# Shaping a minibinder for a HAD family hydrolase

The target, a HAD family hydrolase from Gammaproteobacteria (possibly one domain of it): MHPDYKLLIFDWDGTLADSIGRIVESMHASADRSGFPRRDDYAVKGIIGLGLPEAIRTLYPEIDDGQLVAFRQHYADHYIALEAEPSPLFAGVVQSLDAFRDEGYQLAVATGKARRGLDRVLKAHGWEEYFDITRAADETASKPHPLMLEEILAHCGLGRGRL

The starting binder, 78 residues long: RRRRYRILISVVNADGDVVYAIYSYVKDGKYVYVLRDADGNILDERTTPSDEFVLYREGDRLVLEFKADGERLVVDLR

Predicted starting complex, target first:
Amino acid sequence: MHPDYKLLIFDWDGTLADSIGRIVESMHASADRSGFPRRDDYAVKGIIGLGLPEAIRTLYPEIDDGQLVAFRQHYADHYIALEAEPSPLFAGVVQSLDAFRDEGYQLAVATGKARRGLDRVLKAHGWEEYFDITRAADETASKPHPLMLEEILAHCGLGRGRL
Amino acid sequence: RRRRYRILISVVNADGDVVYAIYSYVKDGKYVYVLRDADGNILDERTTPSDEFVLYREGDRLVLEFKADGERLVVDLR
Repeated sequence: MHPDYKLLIFDWDGTLADSIGRIVESMHASADRSGFPRRDDYAVKGIIGLGLPEAIRTLYPEIDDGQLVAFRQHYADHYIALEAEPSPLFAGVVQSLDAFRDEGYQLAVATGKARRGLDRVLKAHGWEEYFDITRAADETASKPHPLMLEEILAHCGLGRGRL
Repeated sequence: RRRRYRILISVVNADGDVVYAIYSYVKDGKYVYVLRDADGNILDERTTPSDEFVLYREGDRLVLEFKADGERLVVDLR
């Protein structure tokens, strides 16, 4: 029996976009500016995919709410400064996504990135209208969360009658 | 210590069911990538010292090829 596949859902950072180095650099810069010790590269890479508040609390469990606001701002400031040159997509991503789309797959993004950040990178690649649906961490509960997946499925017309 | 998972790719069938997922986590300074089916069976697993890979289509297969060792995690969509 051949299953009939209709939809592919992708994470963004470190899956479609070669952006992990930039995330690590921005995390280190924000730690420096916020007065926190840098975590090692493995620890920082281990939080990729989380929404930013959850990522920071994972790396710095001692952080309070006021410190978190400042840490997030320093991270965003550094990351935006680096986006004068947007992170490239991994080699072959464009061609492969186009090929899946040509075969009739719907394509979606579910990311720990904030909506503003996701919209910025989509625009930089001319992809404002490319994906059938995108969901960012600040639109739902943080990833991985069933609500984000349920919203994507509903938009794509899948999962009807499963509720 | 709780293991933190990152879902990279989910494959959904016409009925709206997630039939495959690729997720990753960090263990002992290495990256573990897992292909799992809808029933929770681990279909394949790769451990790599680097989080660098390329994602591509190869016929009716979705492939993650890891840069550190050239090993592949393959989802057969046929």

The binder's first strand pairs with the target's strand around Leu7 to Ile9 and continues past the loop from Asp11 to Thr15. Other parts of the binder reach the target's Tyr42 to Leu50 segment and the helix carrying Ser96 and Phe100.

All structures and binding outcomes here come from computation, not experiment. Each design mutates the baseline, the best binder so far, and is compared with it.

## The paired strand and its flanks

Q: What does p.Arg4Gln + p.Leu8Phe + p.Leu55Ile do to the starting binder?

A: Predicted affinity falls sharply. Binder residue 4 lets go of target Leu50, and residue 55 trades packing on target Phe10 for a backbone hydrogen bond to Ser96. The new Phe8 reaches target Thr15, but binder Arg6 loses its hydrogen bond to target Asp13. These losses may outweigh the gains.

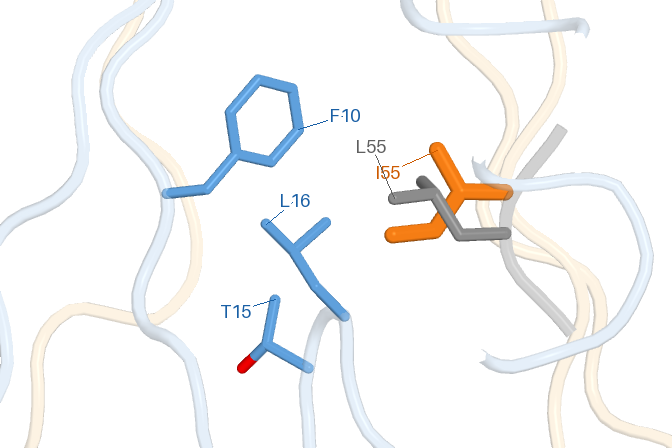
The p.Leu55Ile mutation near target Phe10, Thr15 and Leu16, with the old side chain gray, the new one orange and target residues blue. Each close-up shows one of several predicted models, with close polar atoms joined by dashes; a bond that most other predictions lack is treated as absent in the text.

Q: How does p.Arg4Tyr + p.Ile9Tyr + p.Leu77Ile fare?

A: It is predicted to bind worse. Binder Tyr4 spreads over target Ile47, Gly49 and Leu50, Tyr9 still meets target Phe10, and Ile77 swaps target Tyr5 for Tyr105. Binder Val18 leaves target Leu149, but the contacts offer no clear explanation.

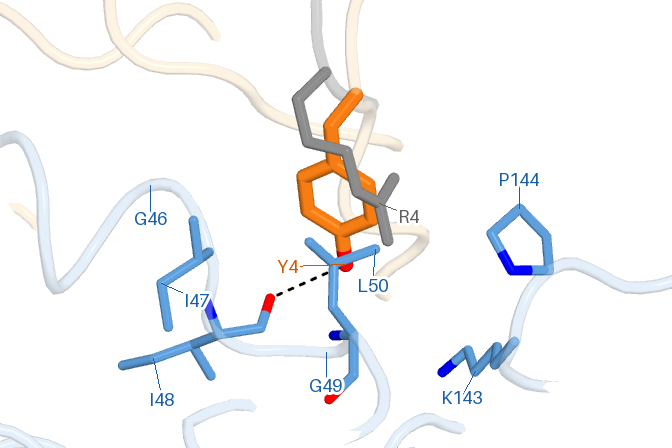
The p.Arg4Tyr mutation beside target Gly46 to Leu50.

Q: What follows from p.Ile7Phe + p.Leu8Phe + p.Arg57Pro?

A: The modelled interaction gets weaker. Binder residue 7 moves from target Pro144 to Thr15, which Phe8 also contacts. Binder Pro57, lacking a backbone NH, loses the hydrogen bond to target Ser96, along with arginine's salt bridge to Glu103. Binder Arg6 also loses its bonds to target Asp11, Asp13 and Gly14, another plausible cost.

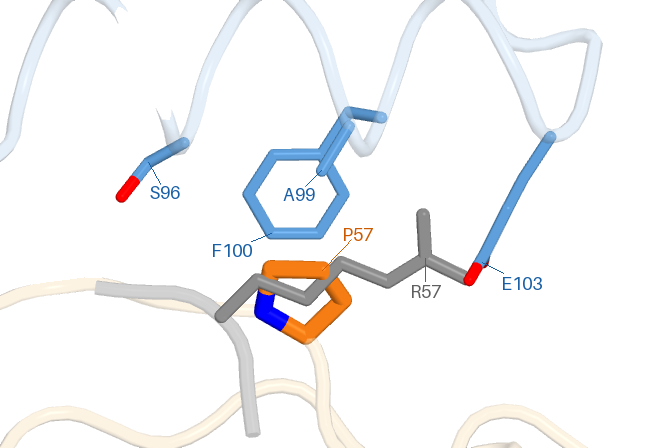
The p.Arg57Pro mutation facing target Ser96, Ala99, Phe100 and Glu103.

Q: And p.Arg4Tyr + p.Asp51Pro + p.Arg57Ala?

A: Predicted affinity is about unchanged. Binder residues 51 and 57 give up salt bridges to target Lys45 and Glu103, so neither bridge seems essential. Packing may compensate: Tyr4 touches target Leu50 and Thr58, Pro51 touches target Ile20, and Ala57 rests on target Ser96 and Phe100, keeping its backbone bond. The starting binder remains the baseline.

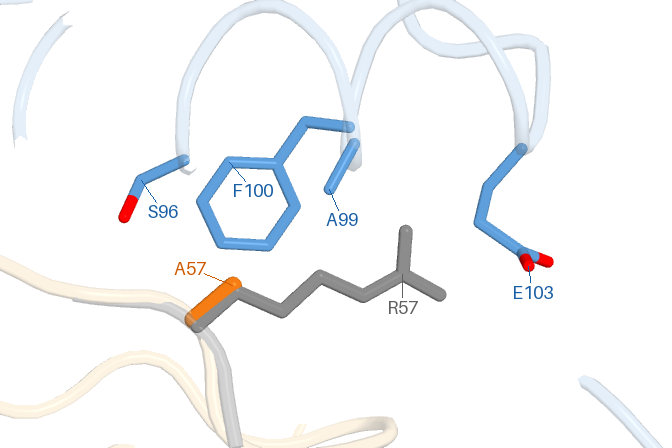
The p.Arg57Ala mutation against target Ser96, Ala99, Phe100 and Glu103.

Q: Where does p.Val12Phe + p.Asn13Phe + p.Ala14Asp + p.Leu55Ile land?

A: It scores far below the baseline. Binder Phe12 keeps its hydrophobic neighbours but loses a backbone bond to target Lys6, while Phe13 only grazes the target. Binder Asp14 replaces a backbone bond to target Asp4 with a meeting of like charges, and residue 55 again leaves target Phe10. Frayed strand pairing may contribute.

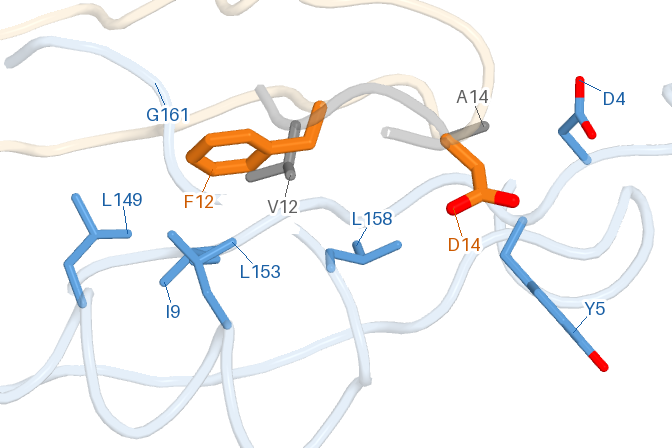
The p.Val12Phe and p.Ala14Asp mutations near target Asp4, Tyr5, Ile9 and Leu153.

Q: What about p.Leu8Met + p.Ala14Glu + p.Phe53Lys + p.Arg57Ala?

A: Predicted affinity rises, and this design becomes the baseline. The flexible binder Met8 keeps its backbone pairing with target Asp11 and adds packing on Thr15. Binder Lys53 leaves Thr15 to hydrogen-bond with the target's Gly14 backbone and lie against Phe90, while Ala57 settles on target Ser96 and Phe100. Binder Glu14 sits near the like-charged target Asp4, so acid there is evidently tolerable. No single mutation can take the credit.

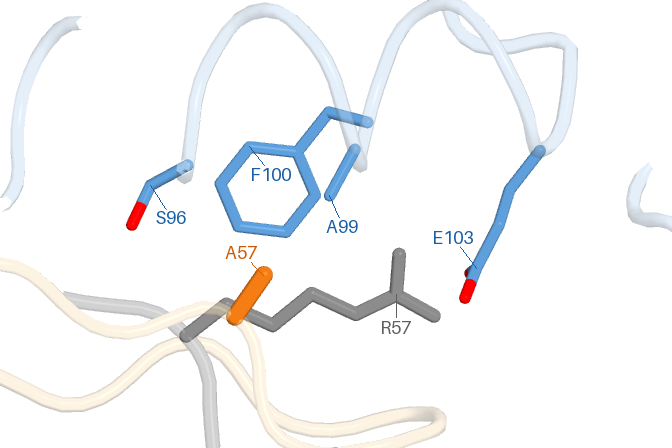
The p.Arg57Ala mutation with target Ser96, Ala99, Phe100 and Glu103.

## The tail, the aspartate loop and the Ser96 helix

Q: What happens with p.Ile9Arg + p.Asp51Glu + p.Leu77Gln + p.Arg78Met?

A: The design is predicted to bind far worse, and its position on the target is too uncertain to read contacts from. In the baseline, binder Ile9 lies against target Phe10, and Leu77 against target Phe100 and Tyr105. Placing polar side chains on these aromatic surfaces is a plausible cause.

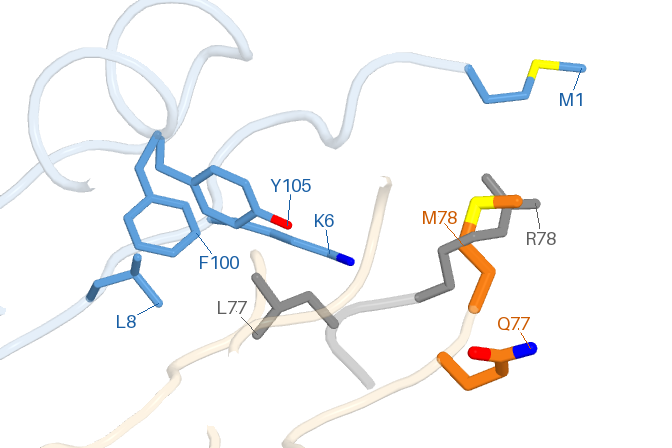
The p.Leu77Gln and p.Arg78Met mutations laid onto the baseline's pose, near target Lys6, Leu8, Phe100 and Tyr105.

Q: How does p.Arg4His + p.Arg6Glu + p.Val26His + p.Leu55Trp compare?

A: It scores below the baseline. Binder His4 keeps target Leu50, His26 trades target Tyr42 for a hydrogen bond to the Lys45 backbone, and Trp55 covers more surface, including target Phe10 and Leu16. However, binder Glu6 puts negative charge beside target Asp11 and loses arginine's bonds to Asp13, Gly14 and Thr15. That reversal probably outweighs the extra packing.

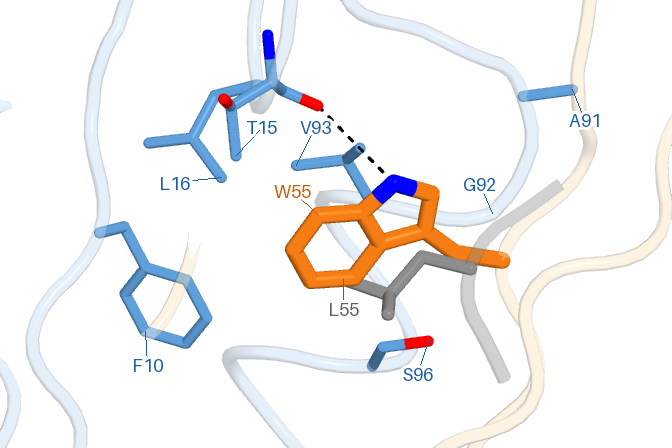
The p.Leu55Trp mutation among target Phe10, Thr15, Leu16, Val93 and Ser96.

Q: What is the effect of p.Arg6Tyr + p.Met8Gln + p.Lys53Tyr + p.Leu55Gln?

A: Predicted affinity falls. Binder Tyr6 still touches target Ile48 and Gly49, but forms neither the salt bridge nor arginine's hydrogen bonds. The new Gln8, Tyr53 and Gln55 make hydrogen bonds around target Gly14, Thr15 and Ser96. Neutral partners apparently do not make up for a positive charge in this acidic loop.

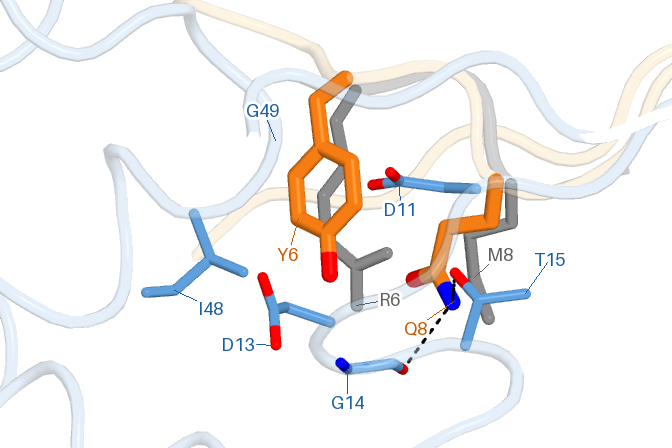
The p.Arg6Tyr and p.Met8Gln mutations beside target Asp11, Asp13, Gly14 and Thr15.

Q: What comes of p.Glu14Lys + p.Lys53Gln + p.Leu55Glu + p.Leu77Ser?

A: The modelled interaction gets much weaker, and the binder shifts. Its Lys14 gains a salt bridge to target Asp4, but Gln53 loses target Gly14's hydrogen bond, Glu55 leaves target Val93 and Ser96, and Ser77 leaves target Phe100 and Tyr105. One ion pair seems a poor exchange for two hydrophobic anchors.

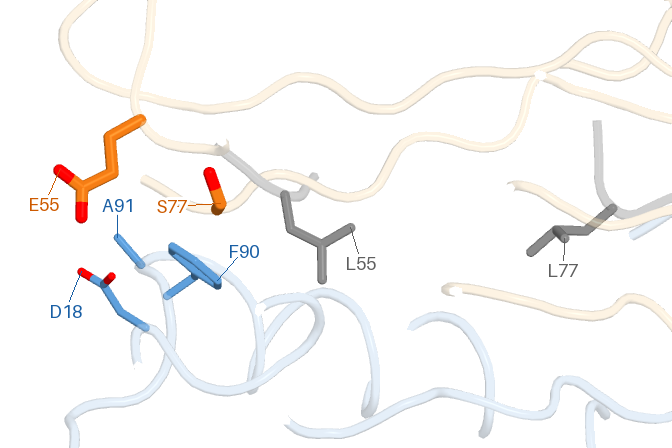
The p.Leu77Ser and p.Leu55Glu mutations near target Asp18, Phe90 and Ala91, with the old binder laid onto the new pose.

Q: How does p.Arg4Pro + p.Ile7Leu + p.Ser10Ala turn out?

A: It scores level with the baseline, which stays. Binder Pro4 gives up target Leu50, and residue 7 is marginal before and after. Binder Ala10 keeps serine's backbone pairing and packing with target Ile9, suggesting that the hydroxyl is dispensable.

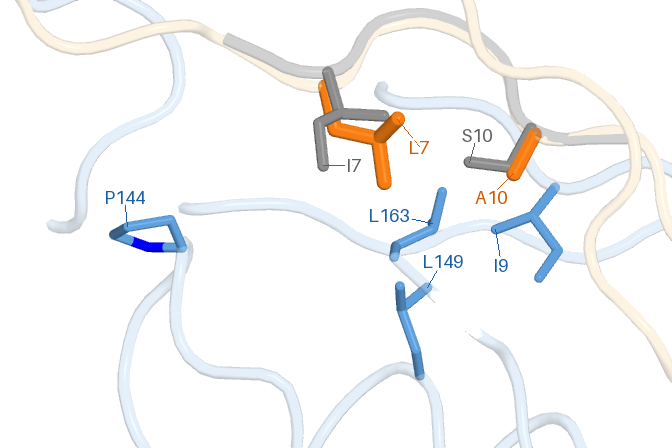
The p.Ser10Ala and p.Ile7Leu mutations near target Ile9, Pro144 and Leu149.

Q: And p.Glu14Lys + p.Gly16Ala + p.Lys53Arg + p.Tyr56Thr?

A: Predicted binding holds steady, so the baseline is kept. Binder Lys14 removes the like-charge pairing with target Asp4, Ala16 reaches target Leu158, Arg53 adds a hydrogen bond to the target's Thr15 backbone, and Thr56 bonds to target Ser96. Extra contacts need not add up to a predicted gain.

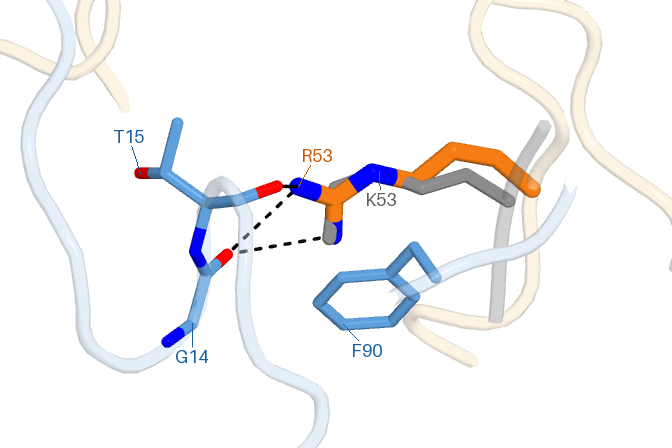
The p.Lys53Arg mutation beside target Gly14, Thr15 and Phe90.

Q: What does p.Met8Leu + p.Asp15Glu + p.Leu55Met + p.Leu62Glu bring?

A: Predicted affinity falls steeply, and the binder moves. Its Leu8 loses target Thr15, Glu15 has no stable partner, Met55 only brushes the target, and Arg6 sheds hydrogen bonds. Binder Glu62 abandons target Phe100. A carboxylate suits that aromatic surface poorly and may drive the displacement.

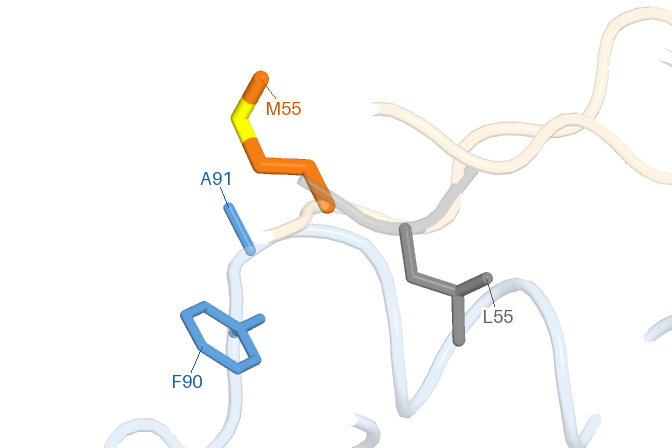
The p.Leu55Met mutation near target Phe90 and Ala91, with the old binder laid onto the new pose.

Q: How does p.Arg6Lys + p.Leu55Arg + p.Arg61Tyr do?

A: It is predicted to bind worse. Binder Lys6 keeps the salt bridge to target Asp11 and the bond to Asp13, but loses Gly14, Thr15, Ile48 and Gly49. Charge alone may not replace arginine's broad, multi-donor tip. Binder Arg55 also forfeits packing on target Val93, another possible cost, while residue 61 stays peripheral.

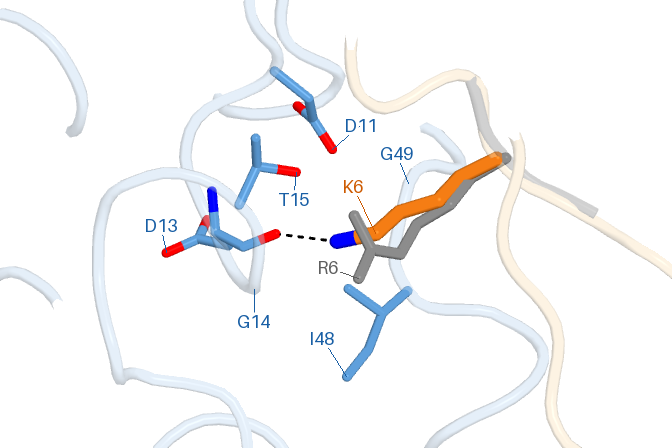
The p.Arg6Lys mutation among target Asp11, Asp13, Gly14, Thr15, Ile48 and Gly49.

## The Tyr42 to Leu50 surface and neighbouring loops

Q: What results from p.Arg4Ile + p.Val26Ile + p.Gly29Lys?

A: The modelled interaction gets stronger, making this the new baseline. Binder Ile4 packs on target Ile47 as well as Leu50, and the slightly larger Ile26 keeps target Tyr42, Lys45 and Gly46. Binder Lys29 lies against target Tyr42, which glycine scarcely reached. Together they probably cover this surface better while leaving Arg6's bonds intact.

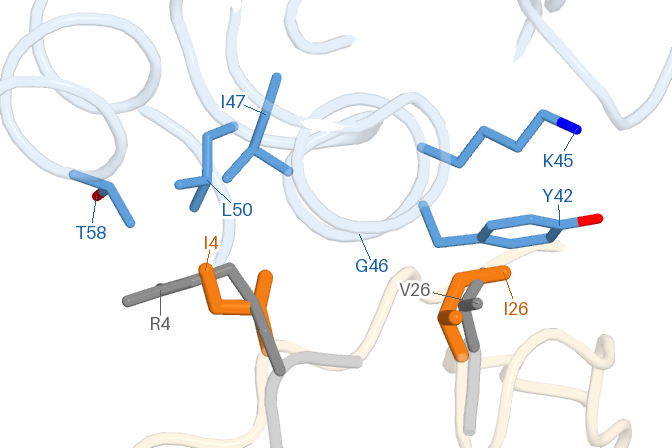
The p.Val26Ile and p.Arg4Ile mutations facing target Tyr42, Lys45, Gly46, Ile47 and Leu50.

Q: What about p.Glu52Lys + p.Leu55Met + p.Lys67Gln?

A: Predicted affinity hardly moves, and the baseline stands. Binder Lys52 turns a like-charge pairing with target Asp18 into a salt bridge, and residue 67 remains away from the target. Binder Met55 retains leucine's contacts and adds target Phe10. Methionine can thus fit here, suggesting that its earlier displacement involved the accompanying mutations.

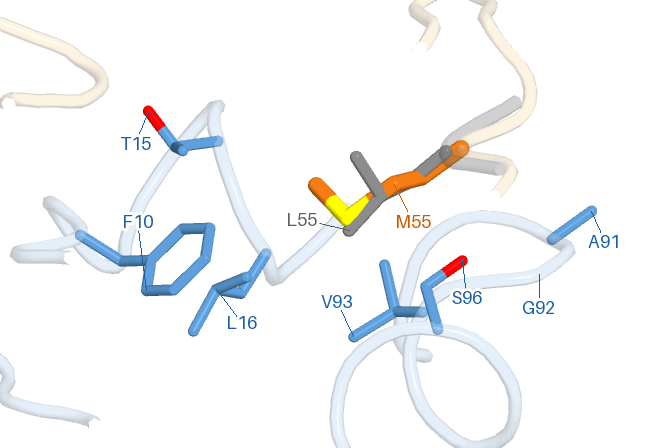
The p.Leu55Met mutation among target Phe10, Ala91, Val93 and Ser96.

Q: How does p.Met8Arg + p.Asp15Gly + p.Asp51Leu fare?

A: It scores below the baseline, with a shifted pose. Binder Gly15 makes no lasting contact, and Leu51 packs on target Gly14 and Ile20. Binder Arg8 forms a salt bridge to target Asp11 and hydrogen bonds to Asp13 and Thr15, while Arg6 loses its bonds to Asp13 and Gly14. The two arginines may compete for one loop.

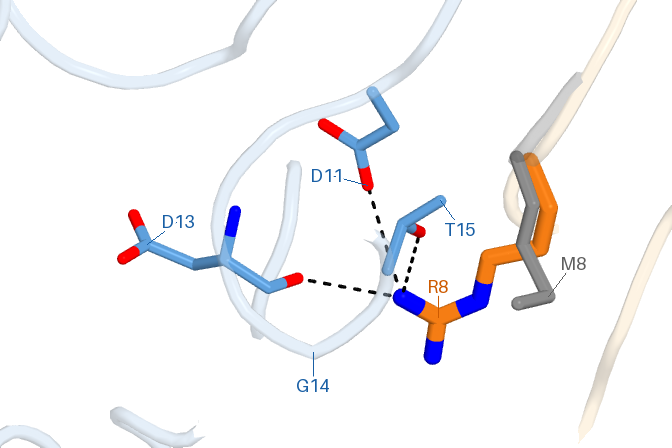
The p.Met8Arg mutation beside target Asp11, Asp13, Gly14 and Thr15.

## What this target wants

The best design carries p.Arg4Ile + p.Leu8Met + p.Ala14Glu + p.Val26Ile + p.Gly29Lys + p.Phe53Lys + p.Arg57Ala. It is predicted to bind far better than the starting binder, with a confidently modelled interface.

Its sequence: RRRIYRIMISVVNEDGDVVYAIYSYIKDKKYVYVLRDADGNILDERTTPSDEKVLYAEGDRLVLEFKADGERLVVDLR

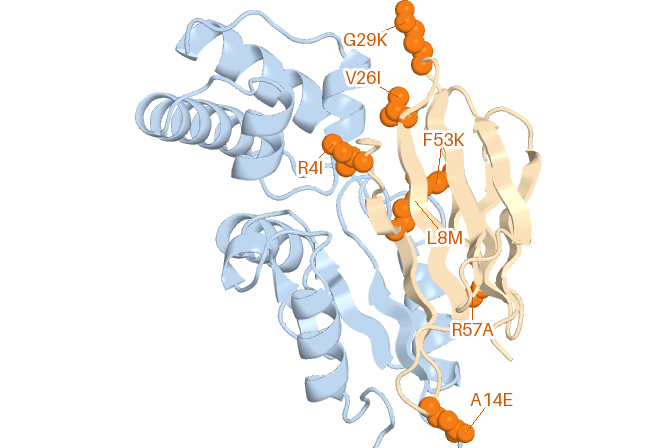
The whole final complex, with the target pale blue, the binder pale orange and side chains that differ from the start as orange spheres.

The predictions favor a strand whose binder residues 8, 10 and 12 pair with target Asp11, Ile9 and Leu7. Beside it, they favor arginine at binder position 6, binding the target's Asp11 to Thr15 loop. Every design replacing that arginine scores lower, although each also carries other mutations.

They also favor hydrophobic side chains around that strand: binder Ile9 on target Phe10, Val12 on target Leu7 and Leu153, leucine or methionine at 55 on target Val93, and Leu62 and Leu77 on target Phe100. Binder Ile4, Ile26 and Lys29 work as a group on the target's Tyr42 to Leu50 surface. Methionine suits binder position 8, lysine or arginine suits 53, and alanine suffices at 57.

The predictions argue against polar or charged replacements at binder positions 9, 55, 62 and 77, and against a second arginine at position 8. Adjusting peripheral charges near target Asp4 or Asp18 brings no predicted gain, so preserving the strand pairing, Arg6 and the hydrophobic anchors comes first.